Substitutions in a nanobody against a bacterial DUF1987 domain-containing protein

A lone arginine stands out at this site on a bacterial DUF1987 domain-containing protein. It is the only positively charged residue on a mostly helical surface, where a small hydrophobic patch lies beside a run of aspartates and glutamates.

The target sequence: MDNLDITATETTPEIKFDFSNHHFLFGGESYPEHSDEFYRPILESIQQYSQNDSNEPATFVFKLTYFNSSSARVLMKLFELIDEMGENREINVEWHYHEEDDTMEEFGEDFSDDIENANFKLMSYSDD

The starting binder, a 124-residue nanobody: EVQLVESGGGLVQPGGSLRLSCAASGRTDSIRLMGWYRQAPGKGRELVAGISYKGGRTGYADSVKGRFTISRDNAKNTLYLQMNSLRPEDTAVYYCAFSTGPATVGQPFEADYWGQGTLVTVSS

Computed backbone of the complex, before any changes:
């Protein structure tokens, strides 16, 4: 599979998927006008990746600073796919949030409540 | 599809207590967040309290902290609001609201399902 690189815009996150190194980055803000259209190729690429017979650990890194409700629902579907992959291989999820951002921390806690088969870690950061 | 029915409203004197219930029926397996809203005459709806379905995390509006307690019984598909030390300004129609999307418990959320409301009147 070719790597997926989508440059962030004011309303859409950076997407950087390195399939050969099993590393998946989501960064920035997400409030696209049409969330389903923006995320469709992203979800399809993860679905296709999930069908590979790799035993290598995979890491999904979330450095989102804002997202609207439609993006949050897509994230729910994404975490469902990630959790399904974790049934058969090691999957690590990193949810990064600013230490003063209680709202982003709570979203991480909410998403982690649904995860049974992956290592979900909430990771605070500071401005330094 | 989820249907919500509130009960427990009524007339009470200042300083009194009421317990509201919200019975949910239908497919509740996708519910992630539950909450109580209220609407006083001539005002918009405001969030009173929220609780997450799985983790049981709770949040409250500042005006009710320490007086109101949200709880749920997921086995019975029932949401509760214990209201103590009631004040005349708590007079409102109270609505339960359920959401299938992620949201924080202390902030207004986009509800997918609403009940019909139950009236609480606090008057001497």
């Amino acid at each position: 599979m070719d790597n997926l690189d989508i440059t962030a815009t004011e309303t859409t996150p950076e997407i950087k998927f390195d399939f050969s190194n099993h590393h998946f980055l989501f960064g920035g803000e997400s409030y696209p006008e049409h969330s389903d259209e923006f995320y469709r190729p992203i979800l399809e690429s993860i679905q296709q990746y999930s069908q590979n017979d790799s035993n290598e650990p995979a890491t999904f890194v979330f450095k989102l600073t804002y997202f609207n409700s439609s993006s949050a629902r897509v994230l729910m579907k994404l975490f469902e796919l990630i959790d399904e992959m974790g049934e058969n291989r090691e999957i690590n999820v990193e949810w990064h949030y600013h230490e003063e951002d209680d709202t982003m921390e709570e979203f991480g806690e909410d998403f982690s409540d649904d995860i049974e088969n992956a290592n979900f870690k909430l990771m605070s950061y500071s401005d330094d | 599809e989820v249907q919500l029915v509130e009960s427990g409203g009524g007339l009470v004197q200042p300083g009194g207590s009421l317990r509201l219930s919200c019975a949910a029926s239908g497919r509740t397996d996708s519910i992630r967040l539950m909450g109580w809203y209220r609407q006083a005459p001539g005002k918009g709806r405001e969030l009173v309290a929220g609780i997450s379905y799985k983790g049981g995390r709770t949040g409250y509006a500042d005006s009710v902290k320490g007086r109101f307690t949200i709880s749920r019984d997921n086995a019975k598909n029932t949401l509760y609001l214990q209201m103590n030390s009631l004040r005349p300004e708590d007079t409102a129609v109270y609505y339960c609201a359920f959401s299938t999307g992620p949201a924080t418990v202390g902030q207004p959320f986009e509800a997918d399902y609403w009940g019909q409301g139950t009236l609480v009147t606090v008057s001497s």

Every structure and outcome here is computed rather than measured, with each effect coming from a comparison of predicted interfaces. Each variant is built on the best design so far, called the reference, and judged against it. Residues are numbered sequentially along each chain, without an antibody scheme, and all substitutions are in the binder.

1. With R57S, A103M and T104V in place, predicted binding falls. In the starting design, Arg57 in CDR2 forms salt bridges with target Glu109, Asp110 and Asp113. In CDR3, Ala103 only grazes the surface, while Thr104 rests against target Thr103, Glu106 and Phe107. The variant has no reliable modelled pose. Losing a positive charge among three carboxylates is a plausible cause, though the CDR3 changes may contribute.

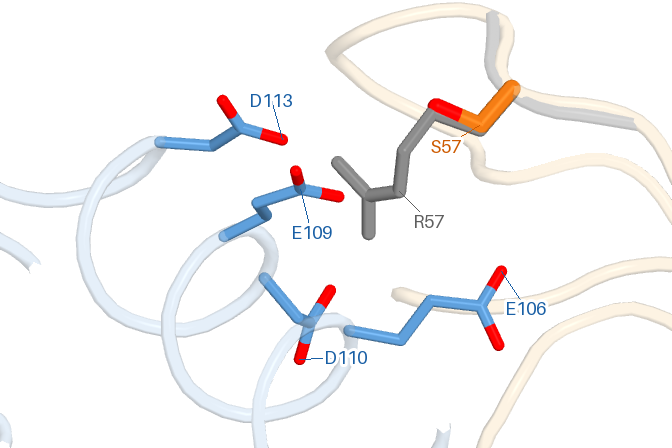
R57S is overlaid on the earlier pose near target Glu106, Glu109, Asp110 and Asp113, with the old side chain gray, the new one orange and target residues blue. In every panel, a dashed line is a polar contact in that particular model; the text goes by what most predictions agree on, which may be fewer bonds.

2. The predicted effect of T100S and D112L on binding, judged against the reference, is a reduction. Both CDR3 residues hold the target's Arg73, Thr100 by a hydrogen bond and Asp112 by a salt bridge. Serine keeps a hydroxyl but leucine cannot pair with a charge, making D112L the likelier culprit. The variant cannot be placed confidently enough to check.

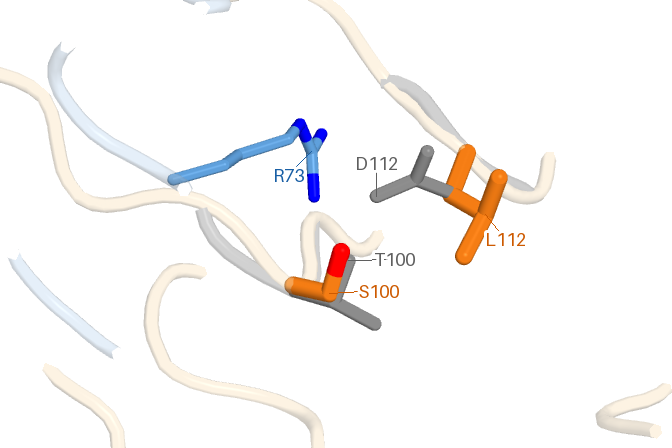
T100S and D112L are overlaid on the earlier pose beside target Arg73.

3. G106R is predicted to be beneficial for binding. Gly106 in CDR3 has no consistent contact, whereas the arginine makes a salt bridge with target Glu109, lies against target Glu106 and hydrogen bonds to it through the backbone. Binder Ala103 and Gln107 also gain hydrogen bonds, while Lys54 and Thr104 lose some packing. A long, positive side chain appears to suit this acidic stretch, and the variant becomes the reference.

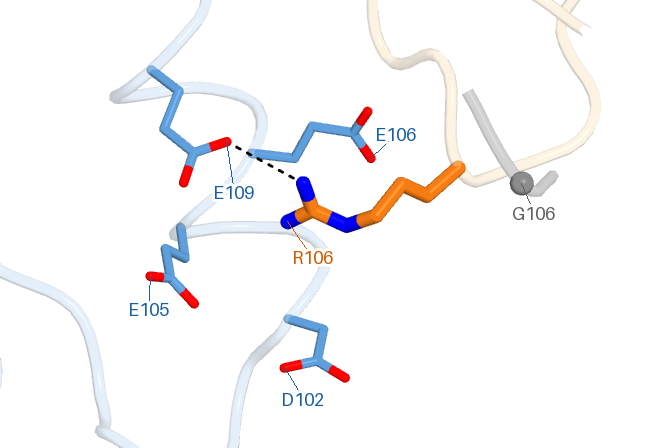
G106R is shown with target Asp102, Glu105, Glu106 and Glu109.

4. Following G55D, S99K and V105A, the complex shows greatly impaired predicted binding. In the reference, Gly55 sits just at the edge of target Asp113, Ser99 brushes target Arg73, and the Val105 backbone bonds to target Glu106. No dependable pose emerges, but both new charges would lie near like charges, so repulsion is a reasonable inference.

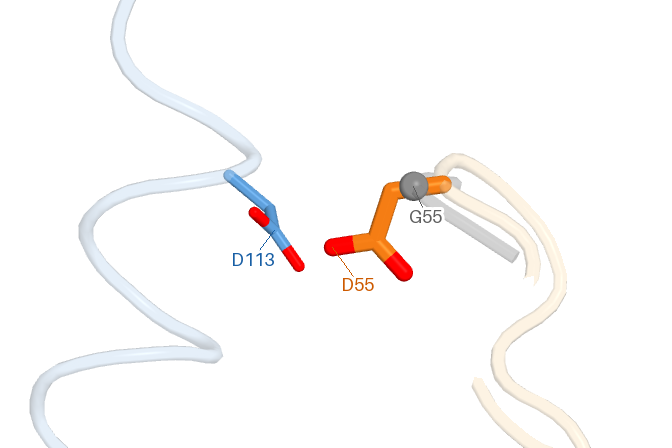
G55D is overlaid on the earlier pose beside target Asp113.

5. K54D in the binder's CDR2 leaves predicted binding about as it is. The lysine's salt bridge to target Glu116 disappears and the aspartate finds no regular partner, while binder Glu110 gains a backbone hydrogen bond to target Arg73. The bridge to this target loop seems dispensable here. The reference keeps Lys54.

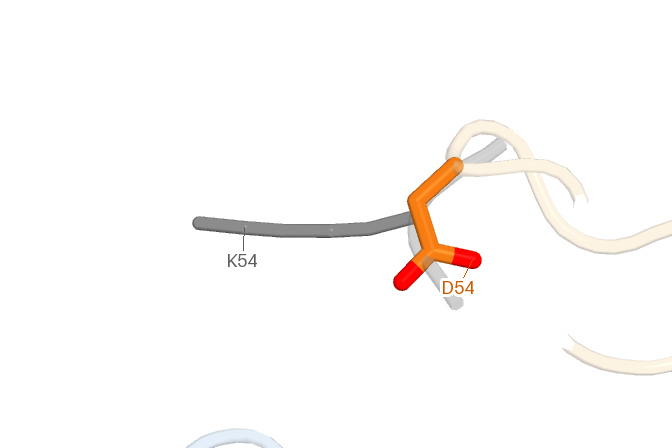
K54D is shown with the old binder overlaid on the new pose and no target residue close enough to draw.

6. The G55S and A103G variant is predicted to bind much more strongly. Ser55 adds a hydrogen bond to target Asp113, and Gly103 keeps the backbone hydrogen bond to target Asp110. Binder Arg32 and Lys54 gain bonds to the target backbone, and Arg57 trades target Glu106 and Asp110 for Glu109. A small hydroxyl suits a carboxylate, and dropping a methyl may let CDR3 settle, but neither effect is isolated. Both substitutions are carried forward.

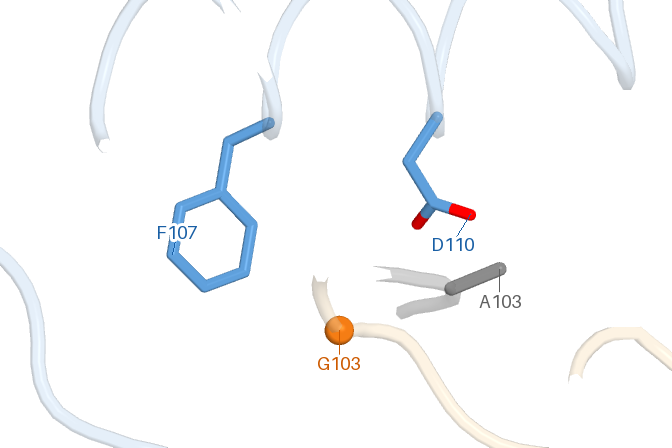
A103G is shown with target Phe107 and Asp110.

7. With P102N and V105I in place, predicted binding falls sharply. Pro102 in CDR3 nestles against target Ala72, Arg73, Met76 and Phe111, while Val105 now makes little contact. The variant has no convincing pose. A polar amide is probably a poor replacement for a rigid, nonpolar ring on this largely hydrophobic patch, although V105I cannot be excluded.

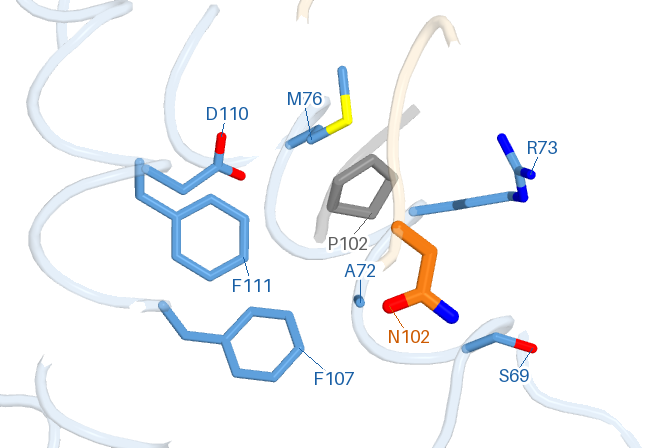
P102N is overlaid on the earlier pose near target Ala72, Arg73, Met76, Phe107 and Phe111.

8. The effect of S55L and R57Y on computed binding is a large reduction. Leucine cannot make Ser55's hydrogen bond to target Asp113, and tyrosine cannot make Arg57's salt bridges to target Glu109 and Asp113. Placement becomes uncertain, consistent with bulky neutral groups being a poor match for this acidic surface.

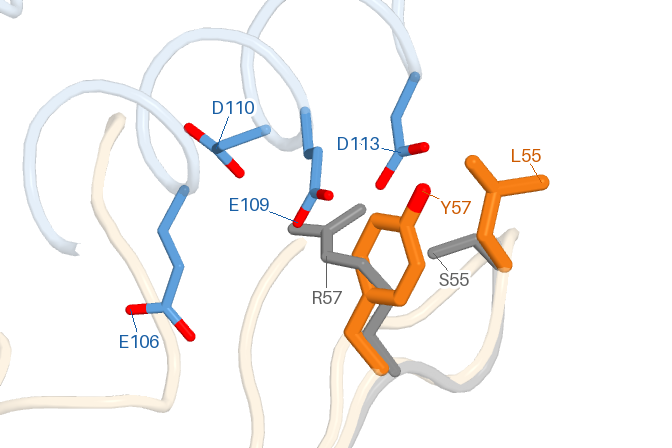
S55L and R57Y are overlaid on the earlier pose near target Glu106, Glu109, Asp110 and Asp113.

9. R32E and R57Y together are expected to be highly detrimental to binding. Arg32 in CDR1 lies against target Met76 and forms salt bridges with target Asp110 and Asp114. Glutamate would face those acids with their own charge, just as Arg57's bridges are removed. No reliable pose is found, and either change could be responsible.

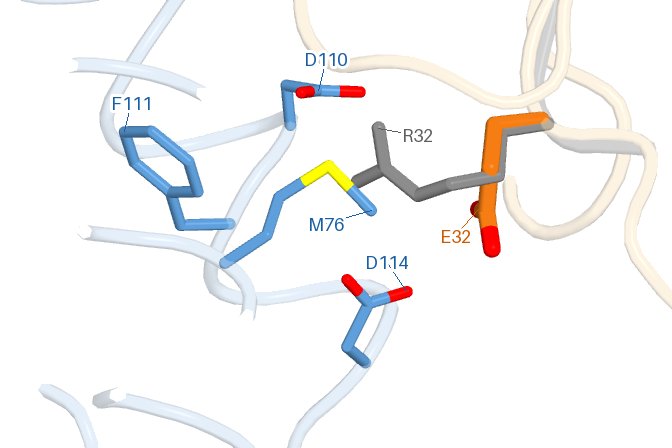
R32E is overlaid on the earlier pose near target Met76, Asp110, Phe111 and Asp114.

10. Following L33I and G101R, predicted binding is severely impaired. Binder Leu33 only skims target Asp110, and Gly101 does the same to target Arg73 and Met76. These slight contacts do not explain the loss, and the variant's placement is uncertain. The new arginine might crowd the interface or repel target Arg73.

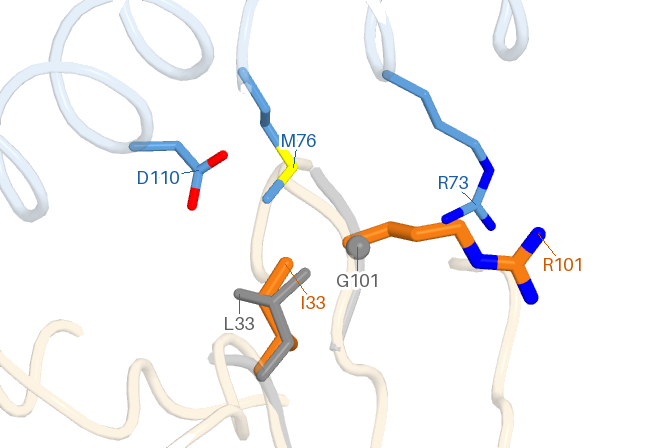
L33I and G101R are overlaid on the earlier pose near target Arg73, Met76 and Asp110.

11. G103L in CDR3 greatly weakens predicted binding. The backbone hydrogen bond to target Asp110 is lost, and leucine hardly makes contact in return. Binder Pro102 and Glu110 also lose contacts with target Arg73, and gains elsewhere, including a Thr100 bond to that arginine, do not compensate. The loop probably needs a very small residue here to bring its backbone close.

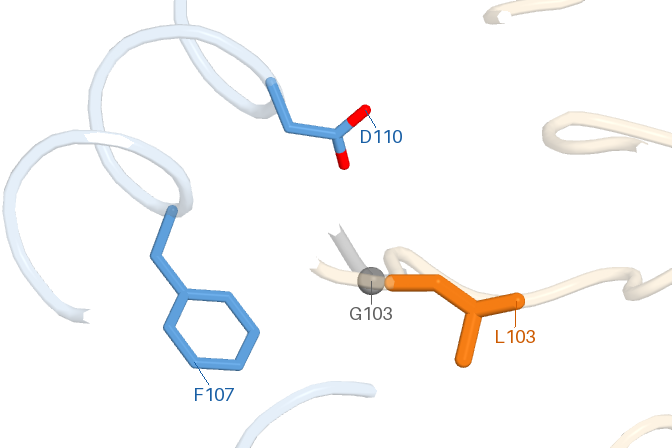
G103L is shown with target Phe107 and Asp110.

12. The P102F and P108D variant is predicted to bind far less strongly. Phe102 reaches target Phe67 and Phe107 and retains Ala72 and Phe111, but gives up Arg73 and Met76. Binder Gly103 also loses its bond to target Asp110. Position 108 has no stable contact before or after. The larger ring may displace CDR3, and removing either proline could loosen the loop.

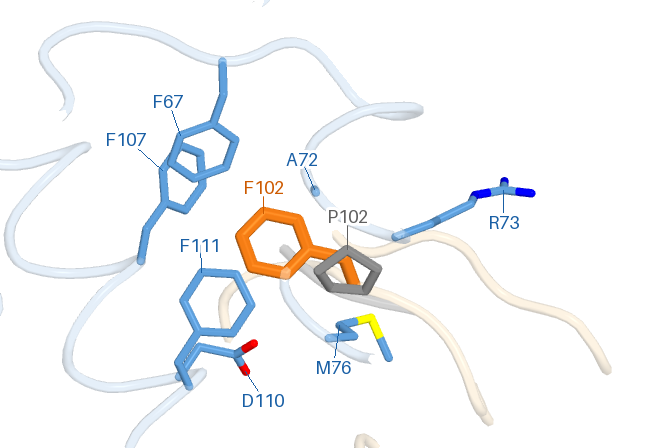
P102F is shown with target Phe67, Ala72, Arg73, Met76, Phe107 and Phe111.

13. With R32H in place, predicted binding falls. Histidine still touches target Met76 and packs against target Asp110, but hydrogen bonds replace the salt bridges to target Asp110 and Asp114. Binder Lys54 also loses its bond to the target backbone. A shorter, mostly neutral side chain seems to serve these acids less well in this reference.

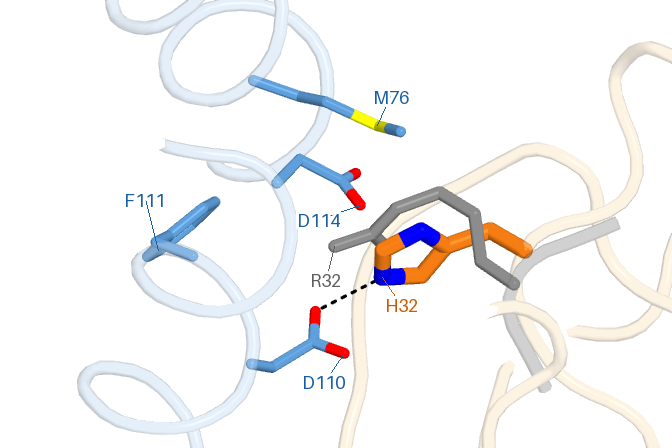
R32H is shown with target Met76, Asp110, Phe111 and Asp114.

14. The predicted effect of G103T and R106L on binding is a large reduction. Threonine puts a branched side chain where the Gly103 backbone meets target Asp110, and leucine removes the charge that Arg106 now pairs with target Glu106. There is no trustworthy pose, and variants 3 and 11 suggest that both changes could hurt.

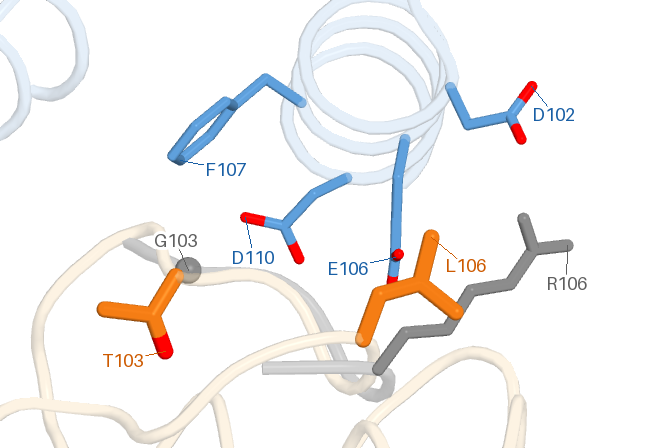
G103T and R106L are shown with target Asp102, Glu106, Phe107 and Asp110.

15. P102T is predicted to be strongly detrimental to binding. Threonine contacts target Ala72, Met76, Phe107 and Phe111 and adds a hydrogen bond to target Asp110, though it no longer packs against Arg73. The contacts alone do not account for so large a drop. Proline's value may lie in fixing the shape of the loop as well as covering the patch.

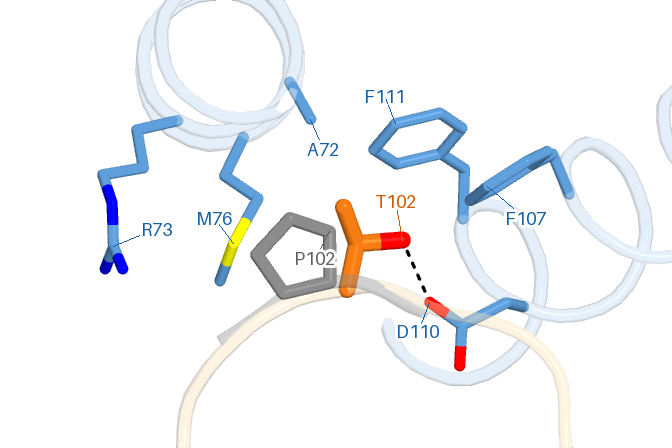
P102T is shown with target Ala72, Arg73, Met76, Phe107, Asp110 and Phe111.

16. Following R32H, S52H and T104P, the complex shows improved predicted binding. His32 packs against target Met76 and Asp110 and hydrogen bonds to the latter, without arginine's salt bridges. His52 in CDR2 rests on target Asp113, which serine scarcely reaches. Pro104 keeps threonine's contact with target Glu106, drops the one with Phe107, and may stiffen CDR3. Since R32H alone is unfavorable, the gain presumably comes from one or both of its companions, or from the combination. All three enter the reference.

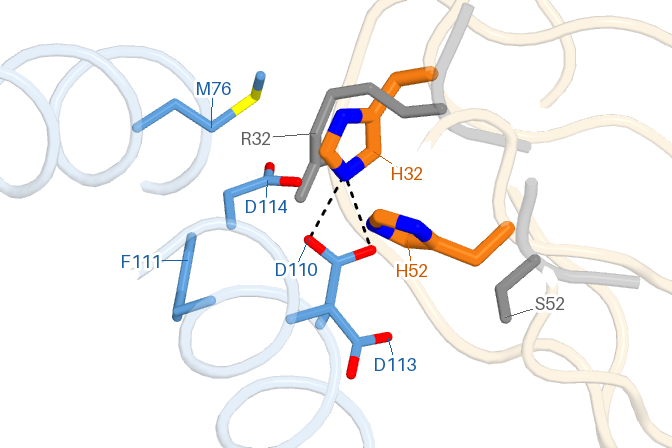
R32H and S52H are shown with target Met76, Asp110, Phe111, Asp113 and Asp114.

17. H32Y and D112S in the binder greatly weaken predicted binding. Tyrosine stays on target Met76 but exchanges target Asp110 for a hydrogen bond to Asp114. Ser112 loses the salt bridge to target Arg73, and binder His52 and Ser55 lose contacts with target Asp113. The missing charge pair, a shift caused by the larger ring, or both could explain the result.

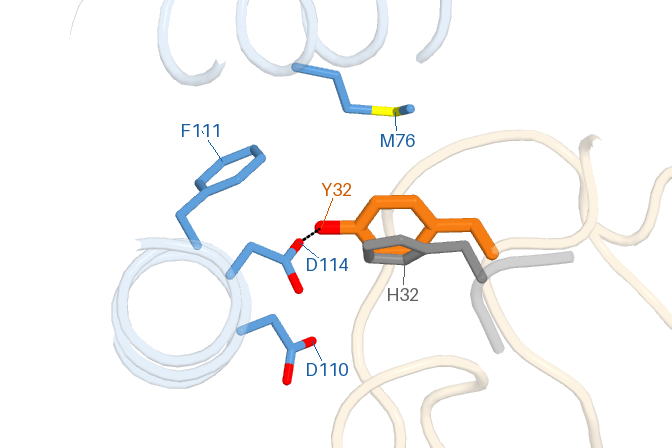
H32Y is shown with target Met76, Asp110, Phe111 and Asp114.

18. The R57E and G103A variant is expected to bind far less strongly. In the reference, Arg57 bridges target Glu106, Glu109 and Asp113, so glutamate would probably be repelled. Alanine restores a methyl where the binder backbone meets target Asp110. No confident placement results, and since earlier references accommodate Ala103, the charge reversal is the stronger suspect.

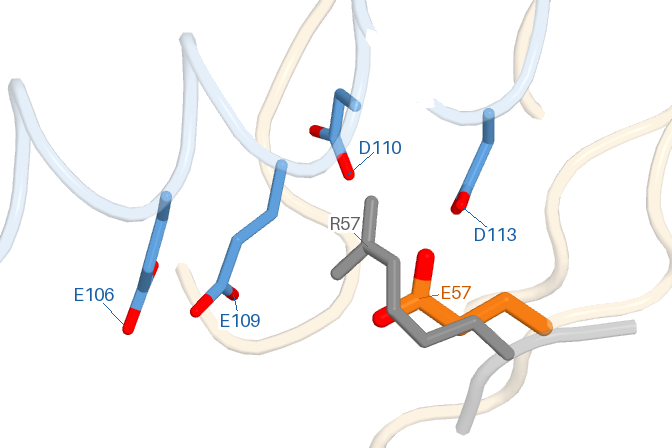
R57E is shown with target Glu106, Glu109, Asp110 and Asp113.

The best design overall is variant 16, carrying R32H, S52H, G55S, A103G, T104P and G106R. Its interface is modelled with confidence, and it is predicted to bind far better than the starting nanobody.

Its sequence: EVQLVESGGGLVQPGGSLRLSCAASGRTDSIHLMGWYRQAPGKGRELVAGIHYKSGRTGYADSVKGRFTISRDNAKNTLYLQMNSLRPEDTAVYYCAFSTGPGPVRQPFEADYWGQGTLVTVSS

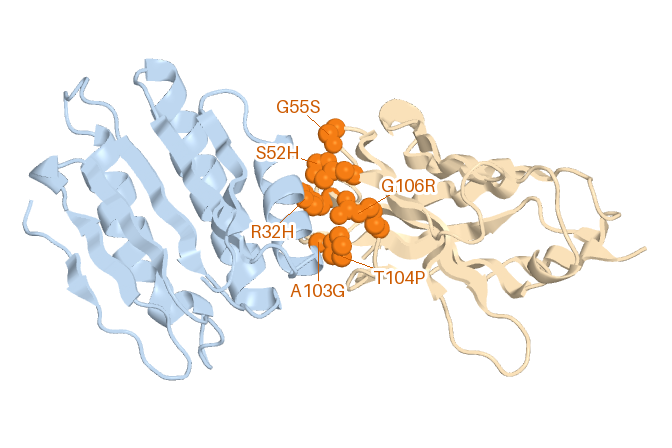
The whole final complex is shown with the target pale blue, the binder pale orange and the side chains that differ from the start as orange spheres.

For this target, the predictions favor positive charges and hydrogen bond donors along the acidic helix. Binder Arg57 and Arg106 between them pair with target Glu106, Glu109 and Asp113, while Ser55 and His52, each introduced alongside other changes, also meet Asp113. Binder position 32 suits a donor that can lie against target Met76. Arginine beats histidine in a direct swap, although histidine works in the company of His52 and Pro104.

In CDR3, they favor Pro102 on the hydrophobic patch around target Met76 and Phe111, followed by Gly103 with its backbone bonded to target Asp110. Target Arg73 calls for polar and acidic partners, supplied by binder Thr100 and Asp112.

The changes to avoid are replacing binder Pro102 and adding bulk at position 103. On the less direct evidence of combined substitutions, the predictions also disfavor acids at binder positions 32, 55 and 57, positive charges near target Arg73, and loss of binder Asp112. The salt bridge from binder Lys54 appears optional in the one setting tested.